# Reshaping a nanobody interface with a dockerin domain-containing protein

The target is a dockerin domain-containing protein from Sphingobacterium, or possibly one domain of it: MATQWYSFTGGNPADSNNYTAVGGTAPTCSSPTQQLCAIFTDNDVNGDADLNLIALEMVQALQSQANTTNVILKRR

The binder is a nanobody (VHH) that starts as: QVQLVESGGGSAQPGGSLRLSCAVSGSLSDLAAVGWFRQAPGKQRELVARIYAIGDYTNYADSVKGRFTISRDNGWNTVYLQSNSLKPEDSAVYYCNVYTQSRENWRPDNYWGQGTQVTVSS

The two are predicted to dock like this:
Amino acid sequence: MATQWYSFTGGNPADSNNYTAVGGTAPTCSSPTQQLCAIFTDNDVNGDADLNLIALEMVQALQSQANTTNVILKRR
Amino acid sequence: QVQLVESGGGSAQPGGSLRLSCAVSGSLSDLAAVGWFRQAPGKQRELVARIYAIGDYTNYADSVKGRFTISRDNGWNTVYLQSNSLKPEDSAVYYCNVYTQSRENWRPDNYWGQGTQVTVSS
């Protein structure tokens, strides 16, 4: 199964090139929960993070400033 | 729970066409996407095309762009892969995949069919 954690490496969060696959274990993300750190999603057709599957959850996490099941935030 | 049955596989000559169908039943309220994957002997299963519930957006692997088209009926009960201009390298077992995401806790789940063989003569 291709679902895995991707770390956000900075830049435009809508650009799949700004994510790096890190495998089945969530990366460590510093508190408090303020900005995007990592997402858990499938590979897309190019082998990058499939943002179309997780965009709504990302919006919820960022609006709430709280981690969700598949979106982890970090300090600014 | 979601159940999937693929059909429409078979043999084709190079340049030919096949239309694969995926019959989808069960609870579809959390459906986020339906995809077609394929696996040739000795290779890893690869995503070929995906259609997303949001916006009916579609994505295709570069190897099939312009040749394959994913589509669905109004109720998501059948998802198709129209496979034109077939090449020997398209030979594989094709799998339908349903990706769901719980609206309560965002838990993802994947559902797979048993697969349908596509064989393109060399």

Residues are numbered sequentially along each chain, without an antibody numbering scheme. The site on the target comprises the strand residue Asp42, loop residues including Asp44, Val45, Asp50, Thr69 and Asn70, and a helical face bearing Asn52, Leu53, Leu56, Glu57 and Gln60. The binder meets it mainly through CDR2 and CDR3, along with framework Leu47.

All structures and binding changes here are computed predictions, unconfirmed by measurement. Each mutant is built on and compared with the baseline, the best design so far.

## CDR2 and the target's aspartates

The predicted call for Arg50Ile + Ile54Tyr is much worse. In the baseline, the binder's Arg50 forms salt bridges with target Asp42 and Asp50, while its Ile54 rests against target Leu56. The mutant has no reliable pose. Isoleucine cannot pair with a carboxylate, which is a plausible cause, although the bulkier Tyr54 may contribute.

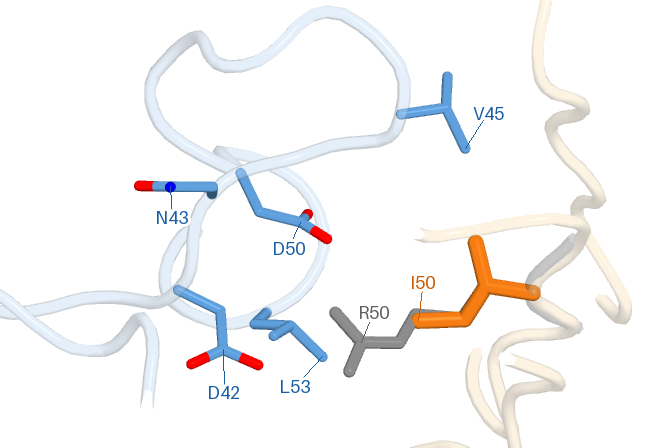
Arg50Ile is overlaid on the baseline pose near target Asp42 and Asp50, with the old side chain gray, the new one orange and target residues blue. Throughout, dashed lines are the polar contacts of just the one model drawn; only those that persist from model to model count as bonds in the text.

The predicted outcome of Ile54Phe + Asn59Met + Tyr99Met is a loss of binding. Phe54 still meets target Leu56, and Met59 in CDR2 extends its contact from target Val45 to Asp44, which binder Leu47 no longer touches. In CDR3, Met99 keeps the tyrosine's contact with target Leu53 but gives up Asp42. These shifts do not single out a cause.

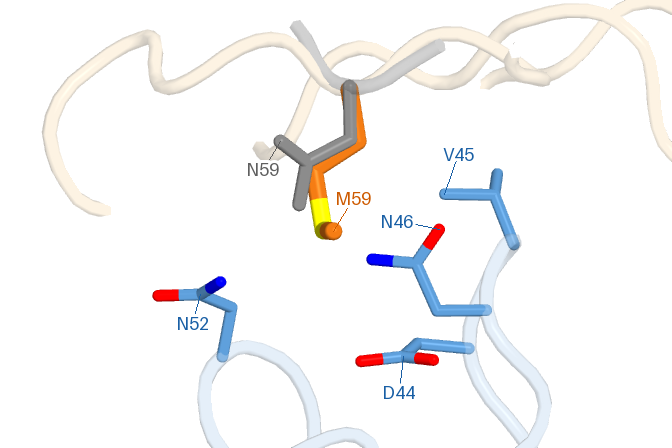
Asn59Met is shown with target Asp44, Val45, Asn46 and Asn52.

Ala33Gly + Arg50Asp + Pro108Ala is predicted to reduce binding sharply. Binder Ala33 in CDR1 and Pro108 in CDR3 only graze target Leu53 and Asn70, respectively. Asp50, however, brings a negative charge to where arginine paired with the target's aspartates. Repulsion could explain why no convincing complex emerges.

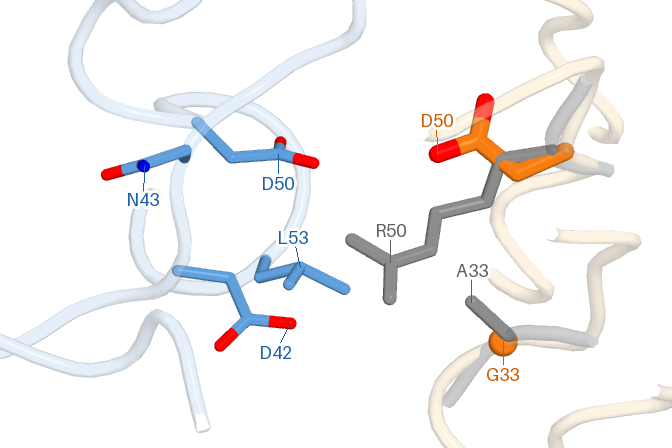
Arg50Asp and Ala33Gly are overlaid on the baseline pose near target Asp42, Asp50 and Leu53.

## CDR3 and the helical face

Predicted affinity for Arg50Tyr + Trp106Lys is severely compromised, and the model finds no dependable pose. The binder's Trp106 normally lies across target Leu56, Glu57 and Gln60, hydrogen bonding to Gln60 and, through the backbone, to Asn70. Lysine lacks that broad ring surface and Tyr50 lacks arginine's charge, so either could be responsible.

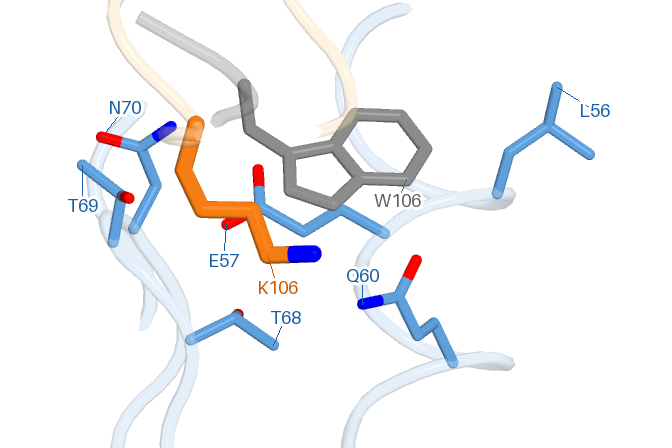
Trp106Lys is overlaid on the baseline pose beside target Leu56, Glu57, Gln60 and Asn70.

Ile54Met + Tyr99Met is computed to be favorable, and becomes the baseline. Met54 keeps the contact with target Leu56, while Met99 keeps Leu53 and loses Asp42. Flexible methionines may settle better against these leucines, though the contacts alone do not explain the gain. Since Tyr99Met also appears in the weaker triple mutant, that loss probably involves Phe54, Met59 or both.

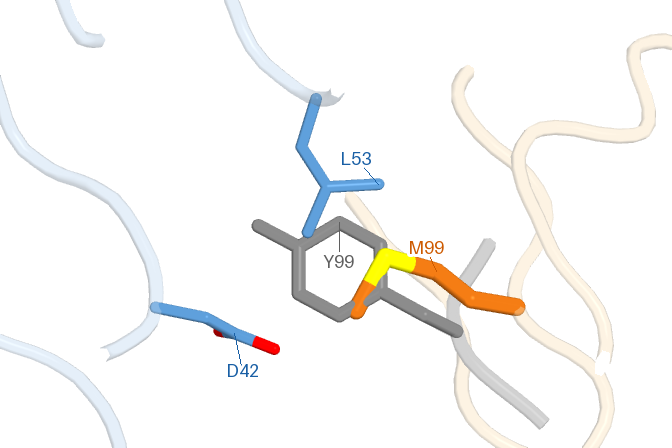
Tyr99Met is shown with target Asp42 and Leu53.

Compared with the baseline, Met54Leu + Tyr57Pro + Met99Arg produces tighter predicted binding, and all three replacements carry forward. Arg99 adds a salt bridge to target Asp42 while still lying against Leu53, a natural fit for a long aliphatic stem with a charged tip. Leu54 stays on target Leu56, and Pro57 in CDR2 only brushes target Asn52, where tyrosine made fuller contact. Binder Gln101 also trades a hydrogen bond to the backbone of target Leu53 for one to Glu57. The salt bridge is an appealing explanation, but no mutant isolates it.

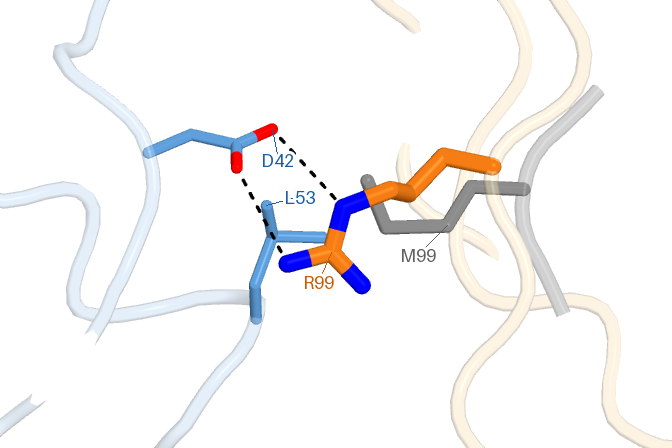
Met99Arg is shown with target Asp42 and Leu53.

## Around target Asp50 and Leu53

For Arg50Phe + Tyr52Phe + Asn105Leu, the predicted call is much worse, with no trustworthy pose. Baseline Tyr52 in CDR2 hydrogen bonds to target Asp50 and nestles against it, Asn52 and Leu53. With phenylalanine at both 50 and 52, the binder offers that aspartate neither charge nor hydroxyl, probably a costly change. Binder Asn105 in CDR3 bonds to target Thr69 through the backbone, so the role of its side chain is less clear.

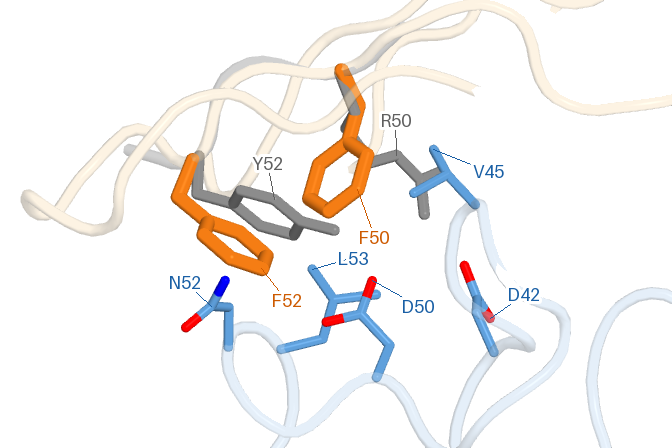
Tyr52Phe and Arg50Phe are overlaid on the baseline pose near target Asp42, Asp50, Asn52 and Leu53.

The expected outcome of Ala33Gly + Leu54Val + Asn105Arg is a large loss of binding. Yet Gly33 still grazes target Leu53, Val54 still meets Leu56, and Arg105 keeps the backbone hydrogen bond to Thr69. The contacts leave this result unexplained, although a shorter valine or a more flexible CDR1 might loosen the fit.

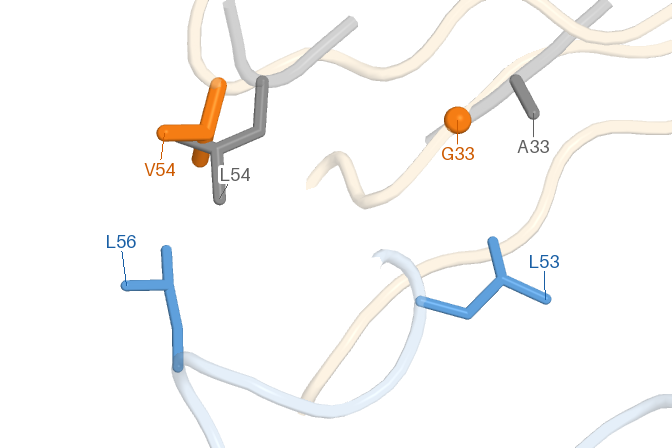
Leu54Val and Ala33Gly are shown with target Leu53 and Leu56.

Ala33Leu + Arg50Lys + Tyr52Lys is predicted to weaken binding greatly, and yields no reliable complex. Leu33 adds bulk beside target Leu53, and the lysines displace the arginine and tyrosine that held target Asp50. Positive charge alone apparently does not satisfy this acidic patch.

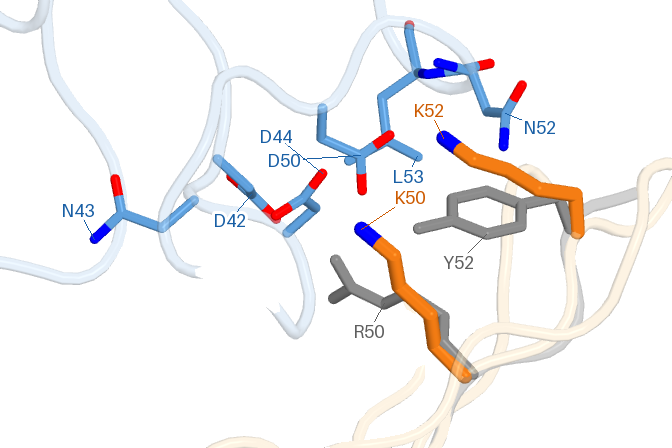
Tyr52Lys and Arg50Lys are overlaid on the baseline pose near target Asp42, Asp50, Asn52 and Leu53.

## Target Asp42 and the Val45 loop

Modelled affinity for Arg50Lys + Arg99Tyr is heavily compromised, with no credible pose. Both baseline arginines pair with target Asp42, so this mutant disturbs both of its charged partners. The starting design accommodates Tyr99 alongside Arg50, which casts suspicion on the lysine.

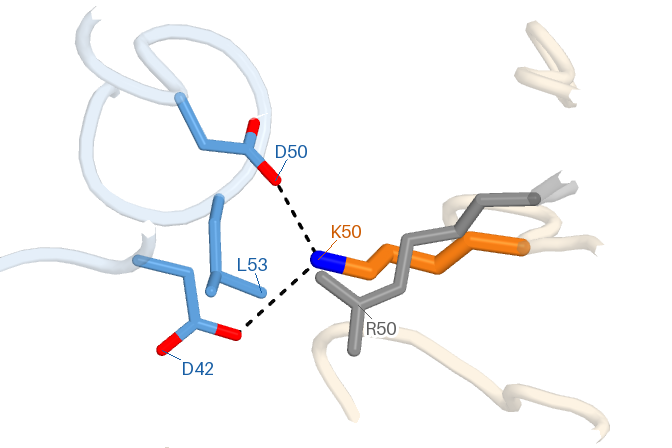
Arg50Lys is shown with target Asp42, Asp50 and Leu53.

Arg50Met + Pro57Ser + Arg99His is computed to be strongly unfavorable, and its placement on the target is uncertain. Methionine is neutral and histidine mostly so, which would leave the target's aspartates without their salt bridges. That seems more consequential than losing Pro57's light touch on target Asn52.

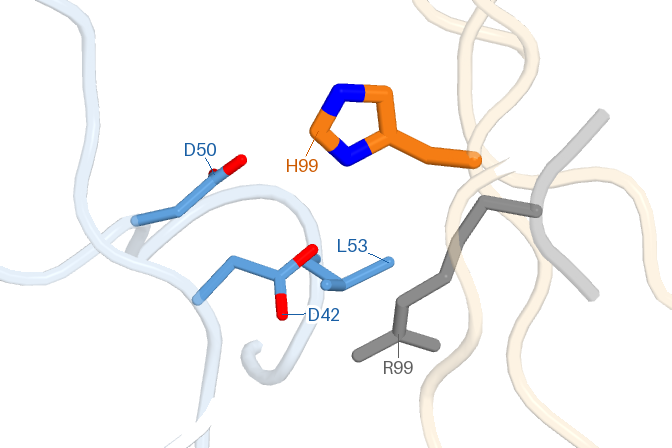
Arg99His is shown with target Asp42, Asp50 and Leu53.

Against the baseline, Arg50Lys + Asn59Thr produces far looser predicted binding. Lys50 keeps the salt bridge to target Asp50 but loses Asp42, suggesting that its compact amine cannot span the aspartates as arginine's broad guanidinium does. Thr59 also retains only a marginal contact with target Val45 and may share the cost.

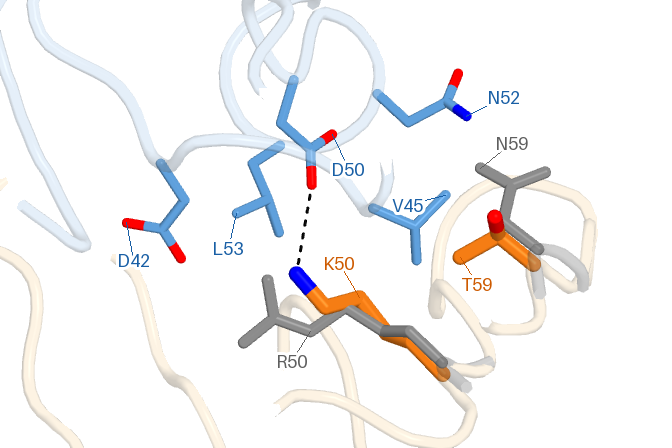
Arg50Lys and Asn59Thr are shown with target Asp42, Val45 and Asp50.

The predicted call for Arg50Ile + Asn59Asp is much worse. Ile50 forms no salt bridge and merely skims target Val45. Asp59 stays against Val45 but adds negative charge near an acidic surface. A new contact between binder framework Phe37 and target Met1 evidently does not compensate.

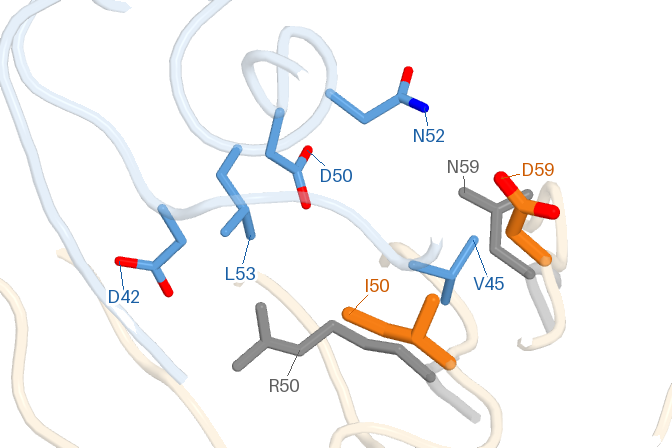
Arg50Ile and Asn59Asp are shown with target Asp42, Val45 and Asp50.

## Target Leu53 and Leu56

The predicted outcome of Leu54Thr + Arg99Asn is a large drop in binding. The smaller, more polar Thr54 loses target Leu56 and finds no lasting partner. Asn99 still touches target Leu53 but cannot form the salt bridge to Asp42. Both losses plausibly contribute.

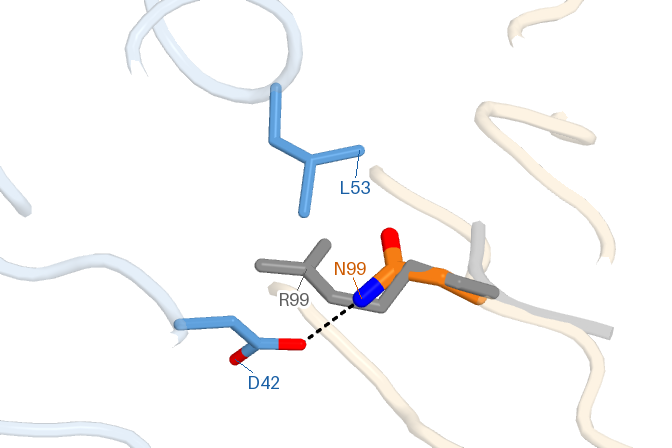
Arg99Asn is shown with target Asp42 and Leu53.

Tyr52Ala + Leu54Ile is expected to reduce binding steeply. Ala52 gives up the hydrogen bond to target Asp50 and the packing against Asp50 and Leu53, keeping only a faint contact with Asn52, against which binder Pro57 now settles. Ile54 still meets target Leu56, as in the starting design, so the missing tyrosine is the likelier cause.

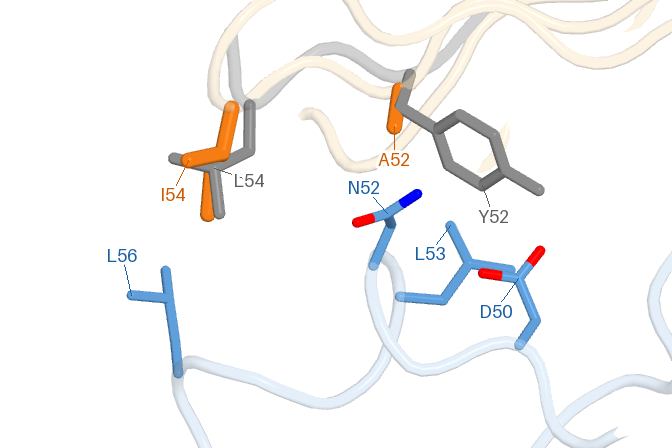
Tyr52Ala and Leu54Ile are shown with target Asp50, Asn52, Leu53 and Leu56.

Predicted affinity for Ala32Trp + Asn59Tyr + Gln101His is badly compromised. In CDR1, Trp32 covers target Leu53 and Leu56, where alanine only grazed Leu53. Tyr59 keeps target Val45 and adds a hydrogen bond to Asn52. His101, however, loses the hydrogen bond to target Glu57 and just brushes Leu53. That loss, or strain from the larger rings, may outweigh the added contacts.

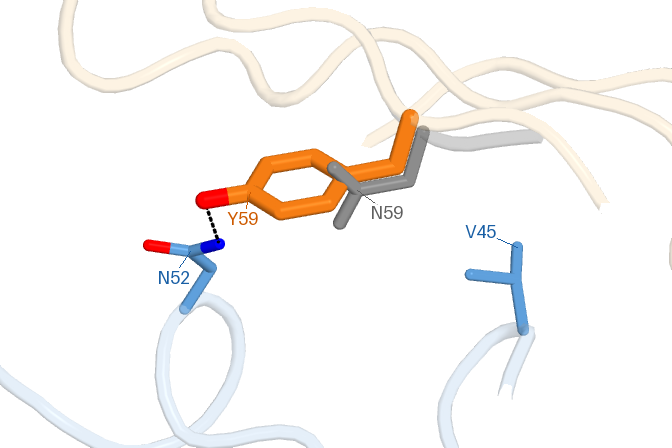
Asn59Tyr is shown with target Val45 and Asn52.

## What the target wants from a binder

The best design is Ile54Leu + Tyr57Pro + Tyr99Arg relative to the start, with a confidently modelled interface and far better predicted binding: QVQLVESGGGSAQPGGSLRLSCAVSGSLSDLAAVGWFRQAPGKQRELVARIYALGDPTNYADSVKGRFTISRDNGWNTVYLQSNSLKPEDSAVYYCNVRTQSRENWRPDNYWGQGTQVTVSS

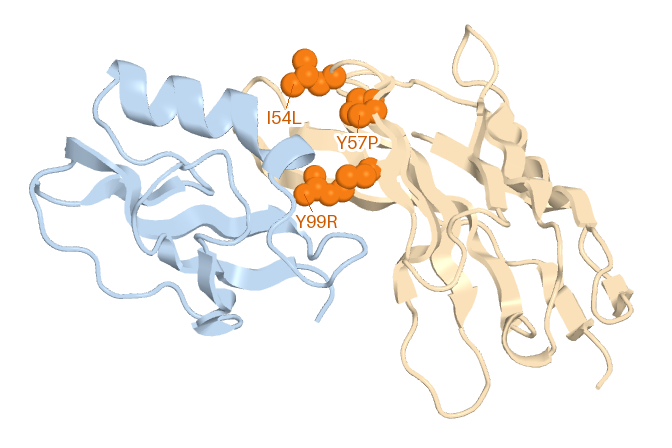
The whole final complex is shown with the target pale blue, the binder pale orange and side chains that differ from the start as orange spheres.

The predictions favor arginine at binder position 50, spanning target Asp42 and Asp50, and another at 99, pairing with Asp42 while lying against Leu53. Every mutant lacking Arg50 fares much worse, even with lysine there, although each carries other replacements too. Tyr52 supplies a hydroxyl for target Asp50 and a ring for the neighboring helix. At 54, the favored designs place leucine or methionine against target Leu56, and position 57 tolerates proline.

The best design also retains Trp106 across the helical face, Gln101 bonded to target Glu57, Asn105's backbone bond to Thr69, and Leu47 and Asn59 against the Val45 loop. The predictions argue against neutral or acidic residues at 50, loss of the tyrosine at 52, small side chains at 54, and added bulk that comes at the expense of an existing polar pairing.